# Nanobody mutations at a strand and helices of a RelE/StbE toxin

An isoleucine on a strand of the target offers this nanobody both a backbone for hydrogen bonding and a side chain for hydrophobic packing. The target is a RelE/StbE family addiction module toxin from Bacilli. Every statement about binding here comes from a computed assessment of a predicted structure, with nothing measured.

Target sequence: MNEYRIEVSESAQNDLREIVRYIQTDLTSPGTAEHFLDGIEKMLEQLAFMPQKFQYVRDDYLASKEYRYTRYKSYLIFYTVDDNHHFVYIHRILNSSRQWEYLI

Starting nanobody: QVQLVESGGGSVQAGGSLRLSCAASGVTLSTYATGWFRQAPGKQREFVAAISRLGSILYYADSVKGRFTITRDNAKNTMYLQMDSLKPEDTAVYYCNAGLFSVGVPFSRYWGQGTQVTVSS

This is the structural model for those sequences.
């Protein structure tokens, strides 16, 4: 089985830090923050097996750059796949209510 | 009693390589997100690299991406940092860490004592 390597960009790392800080601090729910992280990691792990599973973003420009997305709770996970090197690159993790087209 | 013990530090010329090890006792590393941080004199501790709890997701600071490789050997309960193409800017005390989230947010729970890496030009 050809397993893809997943790397999370620095921008997406910052996105995760902000989400976790919000849940842990602003919602005062550290247990919820831990559960969110476990869920995100499980979702990203699915990309290691079938990274082409989810659709391209609906924006024509971003789709032409082969950006794909999947969803976890209220967040969209934007990624690209390098099939030649078996590599998945996570670009951003953003709330679906945001104007994410300008943030990718 | 939990201990994280770093080893493998030392002095090397620019362009050289070092491999750091973090051996854990009293805790199973695979139950945590684990990683490496570093602190140069007069600077704040900064994130270097991390590996997720399940081991399938890797995180790197942009300053080390492509030069450093993080791995974890669950059978040996040991985490590694392979550091290639070292630069003087990599000179720091390197700390291993285990916590709930790999990338240096408030979930860091266990820290090692540190190992010195010195890169001379």
């Amino acid at each position: 089985m050809n397993e893809y390597r997943i790397e999370v960009s620095e921008s997406a790392q910052n996105d995760l830090r902000e989400i976790v800080r919000y849940i842990q601090t602003d919602l005062t729910s550290p247990g919820t923050a831990e559960h969110f992280l476990d869920g995100i990691e499980k979702m990203l792990e699915q990309l290691a097996f079938m990274p082409q599973k989810f659709q391209y973003v609906r924006d024509d420009y971003l789709a032409s750059k082969e950006y794909r997305y999947t969803r976890y709770k209220s967040y969209l996970i934007f990624y690209t796949v390098d099939d030649n090197h078996h590599f998945v690159y996570i670009h951003r993790i953003l709330n679906s209510s945001r104007q994410w087209e300008y943030l990718i | 009693q939990v201990q994280l013990v770093e080893s493998g530090g030392g002095s090397v010329q620019a362009g050289g390589s070092l491999r750091l090890s973090c051996a854990a006792s009293g805790v199973t590393l695979s139950t945590y997100a684990t990683g490496w941080f570093r602190q140069a004199p007069g600077k704040q501790r900064e994130f270097v690299a991390a590996i997720s709890r399940l081991g399938s997701i890797l995180y790197y600071a942009d300053s080390v991406k492509g030069r450093f490789t993080i791995t974890r050997d669950n059978a040996k309960n040991t985490m590694y940092l392979q550091m290639d193409s070292l630069k003087p800017e990599d000179t720091a005390v390197y700390y291993c860490n285990a916590g709930l989230f790999s990338v240096g947010v408030p979930f860091s729970r266990y820290w090692g004592q540190g190992t010195q890496v010195t890169v001379s030009s």

Numbering is sequential along each chain, with no antibody scheme. In the nanobody's CDR2, L58 pairs its backbone with target I6 and V8, while I57 lies among target I6, E41 and L44. CDR3 rests on the target's helices. Each step mutates the baseline, meaning the best nanobody so far.

## Step 1: I57W/L100F

With I57W/L100F, predicted affinity decreases sharply. In the baseline, I57 fits against target I6, E41 and L44, and L100 against target E34. The variant cannot be placed reliably. Tryptophan may be too large for the space between strand and helix, although L100F could share the blame.

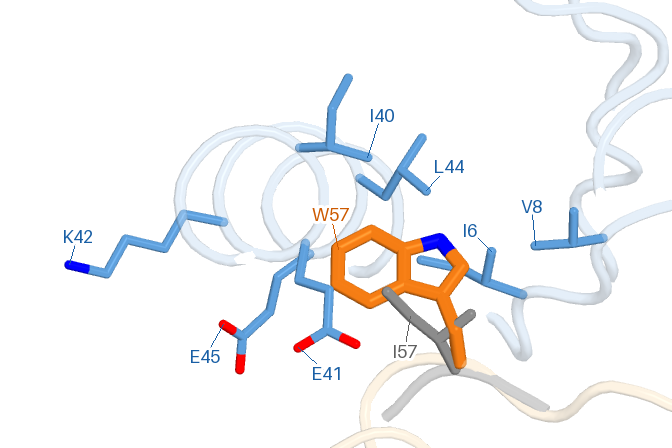
I57W laid onto the baseline pose, with the old side chain gray, the new one orange and target residues including I6, E41 and L44 blue. Only one of the repeated predictions is pictured each time, with dashes for its possible hydrogen bonds; some don't hold up in repeat predictions, and the text doesn't count them.

## Step 2: S56T/I57Y

S56T/I57Y ranks far lower. S56 only brushes target I6 and E45, and threonine is a modest change. The likelier cost is an aromatic ring replacing the well-packed I57, but there is no dependable pose to confirm this.

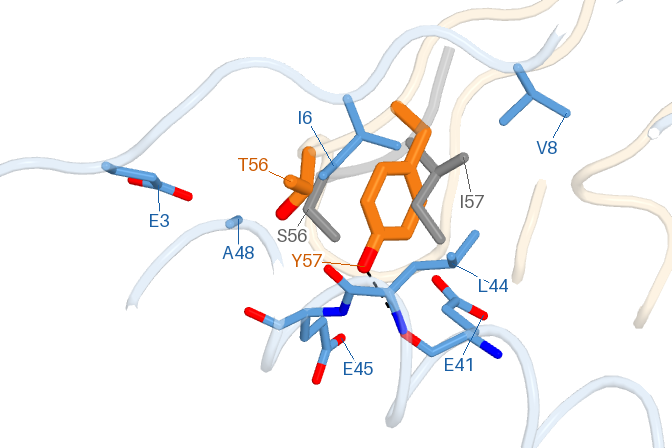
S56T/I57Y beside target I6, E41, L44 and E45.

## Step 3: R53E/I57F/V103T

The predicted effect of R53E/I57F/V103T is negative. R53 forms a salt bridge with target D38, which glutamate would be expected to repel. Position 57 again receives a ring, and V103, which lies against target Q13 and R17, becomes more polar. The new arrangement is uncertain, and any of these could contribute.

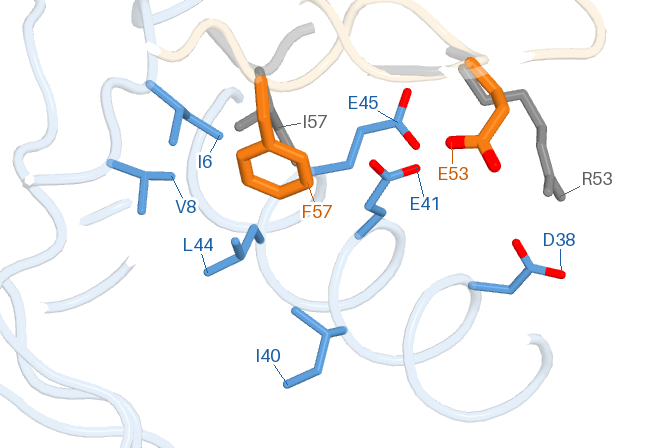
I57F and R53E laid onto the baseline pose, near target I6, D38, E41 and L44.

## Step 4: L54N/L58P

L54N/L58P is expected to be a much weaker binder. L54 originally contacts target E45, while L58 leans on target R5 and pairs with the strand at I6 and V8. Proline lacks an amide hydrogen and plausibly breaks that pairing, though the variant's own contacts are unresolved.

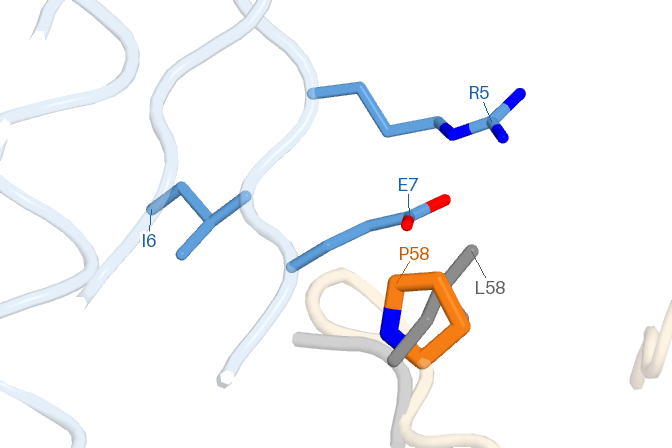
L58P superimposed on the baseline pose alongside target R5, I6 and E7.

## Step 5: S52P/S56K/Y59G

Predicted affinity decreases greatly with S52P/S56K/Y59G, and no convincing complex emerges. The serines make only glancing contact in the baseline, whereas Y59 covers target V8 and Q13. Glycine removes that ring, and both it and proline could change the shape of CDR2.

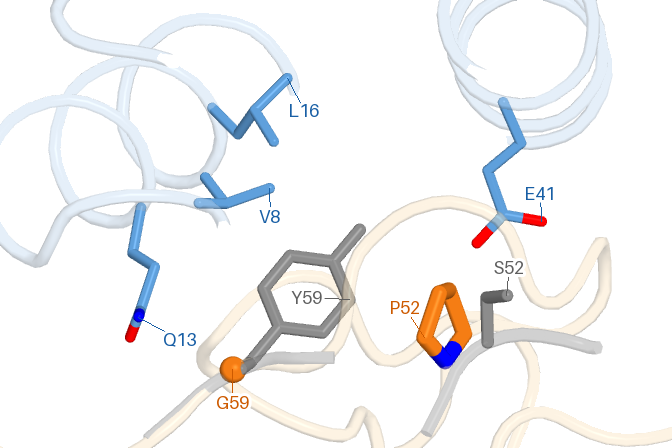
Y59G and S52P laid onto the baseline pose, with target V8, Q13, L16 and E41.

## Step 6: R53N/L58G/Y59W

R53N/L58G/Y59W ranks about level with the baseline, which is kept. The nanobody docks differently: N53 gives up the salt bridge to target D38 and grazes target E7 and V8, while G58 loses the strand pairing. W59 lies on target R17 in place of V8 and Q13. The new pose may offset the losses, so the tie says little about the value of the original contacts.

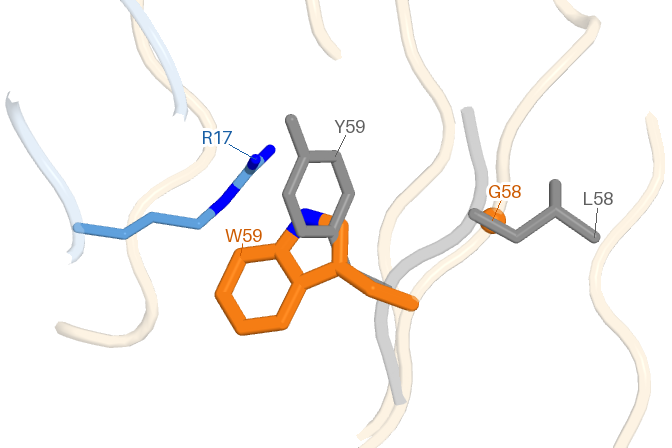
Y59W and L58G with target R17, the old binder laid onto the new pose.

## Step 7: L54Y/Y59N/F101I

A weaker binder is expected from L54Y/Y59N/F101I. It removes the Y59 ring from target V8 and Q13 and the F101 ring from target L16 and L37, while adding bulk near target E45. Lost packing is a reasonable guess, but the variant's placement is too uncertain to tell.

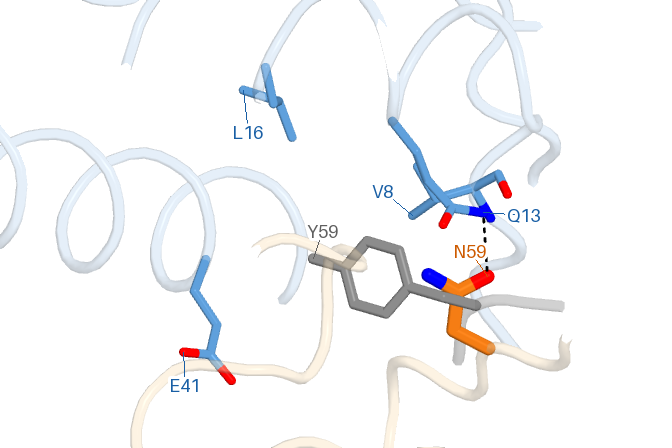
Y59N near target V8, Q13, L16 and E41.

## Step 8: L58I/L100E

L58I/L100E has a strongly negative predicted effect and yields no trustworthy pose. L100 sits against target E34, so glutamate there could bring like charges together. Isoleucine at 58 can in principle still pair with the target strand, though its branching might alter the fit beside target R5.

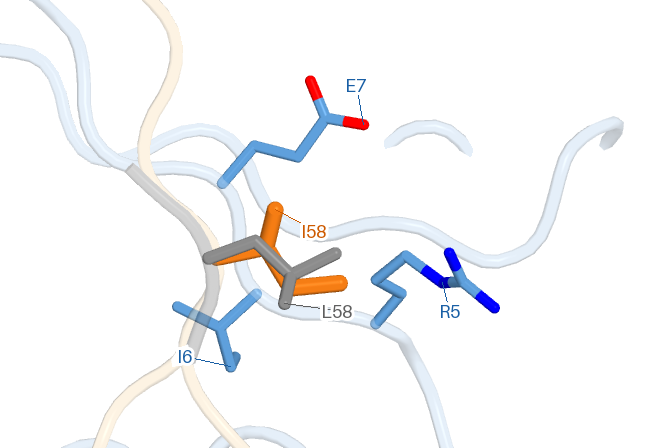
L58I next to target R5, I6 and E7.

## Step 9: S56I/G104L

With S56I/G104L, predicted affinity increases sharply, and this design becomes the baseline. Where S56 hardly met the target, I56 forms a backbone hydrogen bond with target I6, perhaps helped by isoleucine's preference for extended conformations. G104 had no lasting contact, but L104 reaches target L16 and R17, whose long side chain offers nonpolar surface below its charge. Together these gains appear to outweigh the loss of V103's backbone hydrogen bond to target R17.

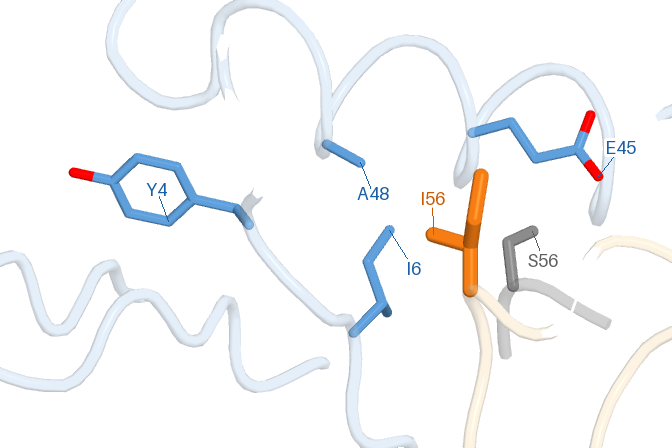
S56I among target Y4, I6, E45 and A48.

## Step 10: I56T/L104G

I56T/L104G ranks lower than the new baseline. T56 keeps the backbone bond to target I6 and adds a hydrogen bond to target E45. G104 gives up leucine's packing on target L16 and R17, although F101 picks up the former and V103 regains its bond to the latter. The missing leucine is a plausible cause, but its effect is not separated from I56T.

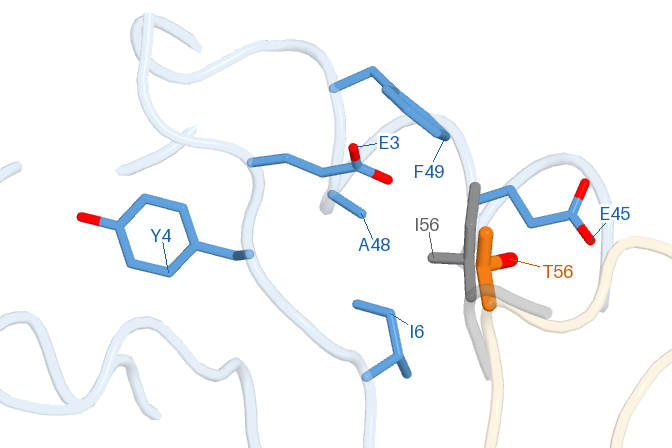
I56T with target E3, I6, E45 and A48.

## Step 11: L54S/L58Y/L100I

The predicted effect of L54S/L58Y/L100I is positive, and all three mutations join the baseline. S54 replaces packing against target E45 with a hydrogen bond, a natural match for a carboxylate. Y58 preserves the strand pairing and lies against target R5, as aromatic rings often do with arginine. I100 restores a contact with target E34 that L100 no longer held. The gain cannot be assigned to any one of them.

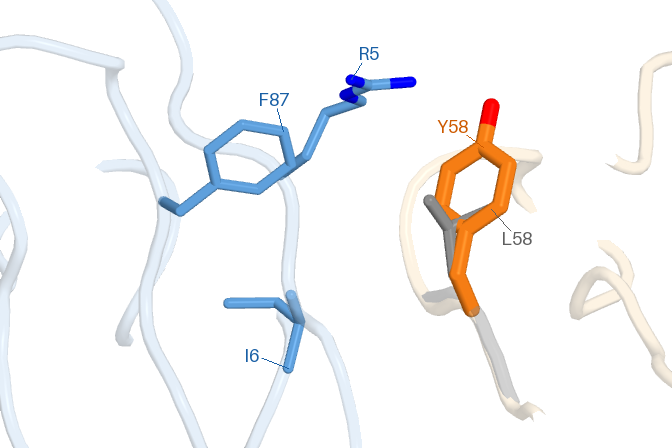
L58Y beside target R5, I6 and F87.

## Step 12: Y58L/L104G

Y58L/L104G is expected to be a weaker binder. L58 retains the backbone bonds but loses touch with target R5, and G104 abandons target R17 and V20. Elsewhere, F101 trades target E41 for L16, V103 bonds to target R17 again, and F107 gains target Q24. These adjustments apparently do not replace the lost packing.

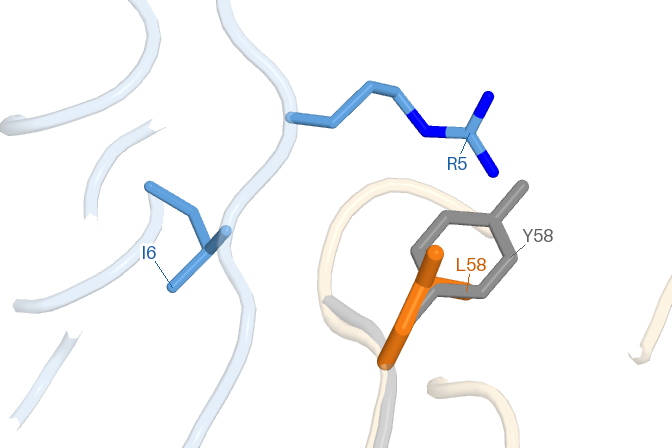
Y58L alongside target R5 and I6.

## Step 13: R53G/I56N/I57R

R53G/I56N/I57R ranks far below the baseline, with no well-defined docking. It removes the arginine paired with target D38 and the isoleucine resting on target E3 and E45. At 57, arginine might seem suited to target E41 and E45, but it would also have to fit against the hydrophobic I6 and L44 there, which may be costly.

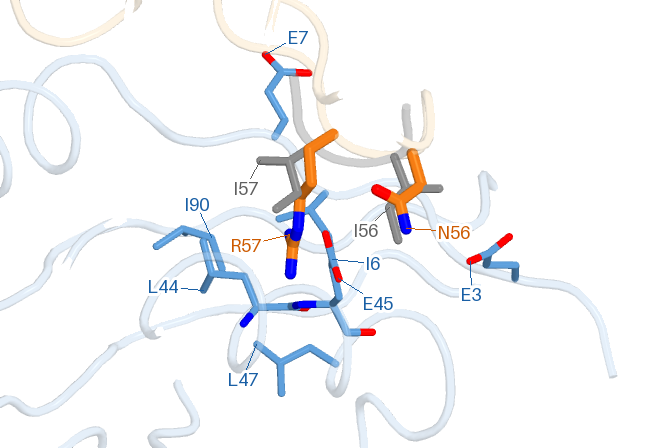
I57R and I56N laid onto the baseline pose, near target E3, I6, L44 and E45.

## Step 14: F101K/V103N

Predicted affinity decreases with F101K/V103N. K101 exchanges packing on target L37 and E41 for contact with target E34 and a salt bridge to target D38. N103 loses valine's light touch on target Q13 and R17. Nearby packing shifts, and Y59's hydrogen bond to target E41 and I100's contact with target E34 disappear. The added charge pairing seems insufficient to cover these losses.

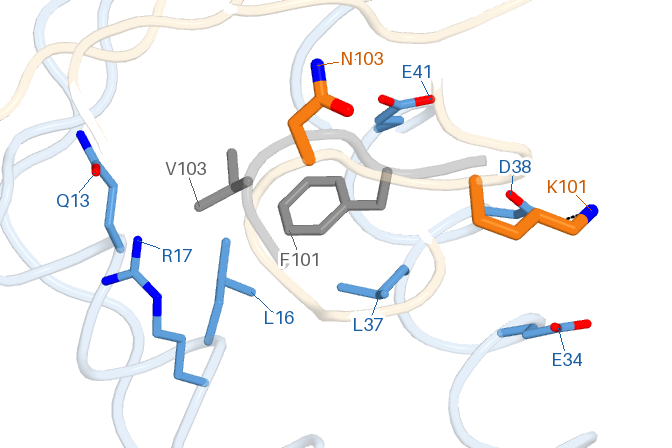
F101K/V103N facing target Q13, R17, E34, L37 and D38.

## Step 15: F101R/F107H

F101R/F107H ranks lower. R101 forms salt bridges with target E34 and D38 and a hydrogen bond to the backbone of E34, but no longer covers target L37. H107 loses the phenylalanine's hold on target V20, E34 and L37, and the same Y59 and I100 contacts vanish again. Both steps suggest that this helical surface favors hydrophobic rings despite its acidic residues.

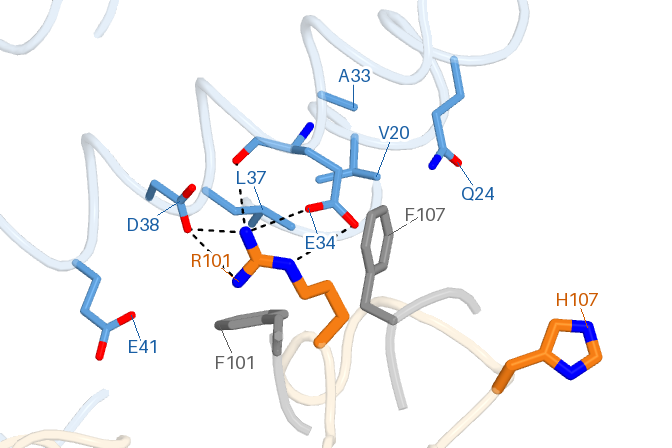
F101R/F107H with target V20, E34, L37 and D38.

## Step 16: S54L/I56S/Y58L

Returning CDR2 to its starting sequence with S54L/I56S/Y58L has a negative predicted effect. The backbone bonds to the target strand survive, and L58 still meets target R5. However, L54 cannot hydrogen-bond to target E45 as serine did, and S56 loses the packing on target E3 and E45. The side chains therefore seem to add something beyond strand pairing.

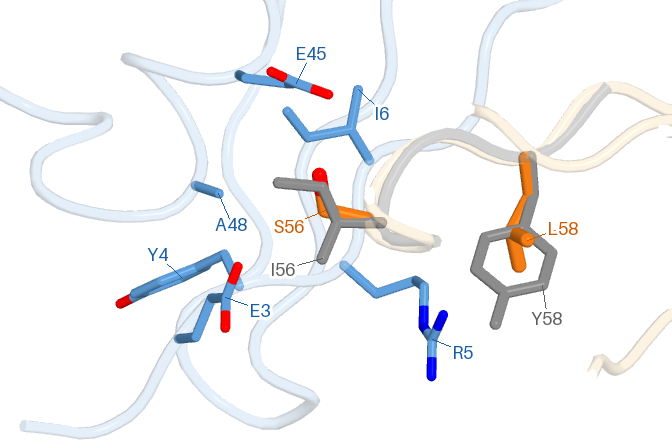
I56S and Y58L near target E3, R5, I6 and E45.

## The design carrying L54S/S56I/L58Y/L100I/G104L

The best design overall comes from step 11 and includes the mutations of step 9. Its interface is confidently modelled, and it is expected to be a much stronger binder than the starting nanobody.

Final sequence: QVQLVESGGGSVQAGGSLRLSCAASGVTLSTYATGWFRQAPGKQREFVAAISRSGIIYYYADSVKGRFTITRDNAKNTMYLQMDSLKPEDTAVYYCNAGIFSVLVPFSRYWGQGTQVTVSS

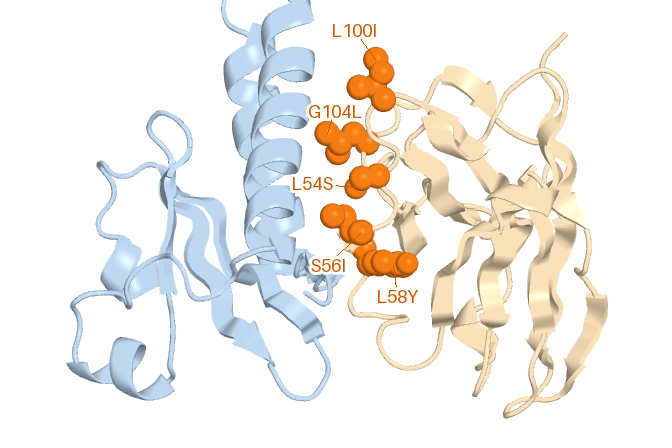
The whole final complex, with the target pale blue, the nanobody pale orange and the side chains that differ from the start as orange spheres.

## What the predictions favor

The predictions favor a CDR2 whose backbone pairs with target I6 and V8 through positions 56 and 58. The preferred side chains are isoleucines at 56 and 57, a tyrosine at 58 against target R5, and another at 59 over target V8 and Q13. Polar partners sit alongside, with R53 meeting target D38 and S54 meeting target E45. In CDR3, they favor hydrophobic side chains at 100, 101, 104 and 107, covering target R17, V20, E34 and L37.

Designs rank lower when they include an aromatic residue or arginine at 57, proline at 58, an acid at 53 or 100, a basic residue at 101, or a return to glycine at 104. Each of these comes with other mutations, so the individual warnings are inferences. Overall, the predictions favor keeping the strand pairing and extending hydrophobic coverage over trading that coverage for new salt bridges.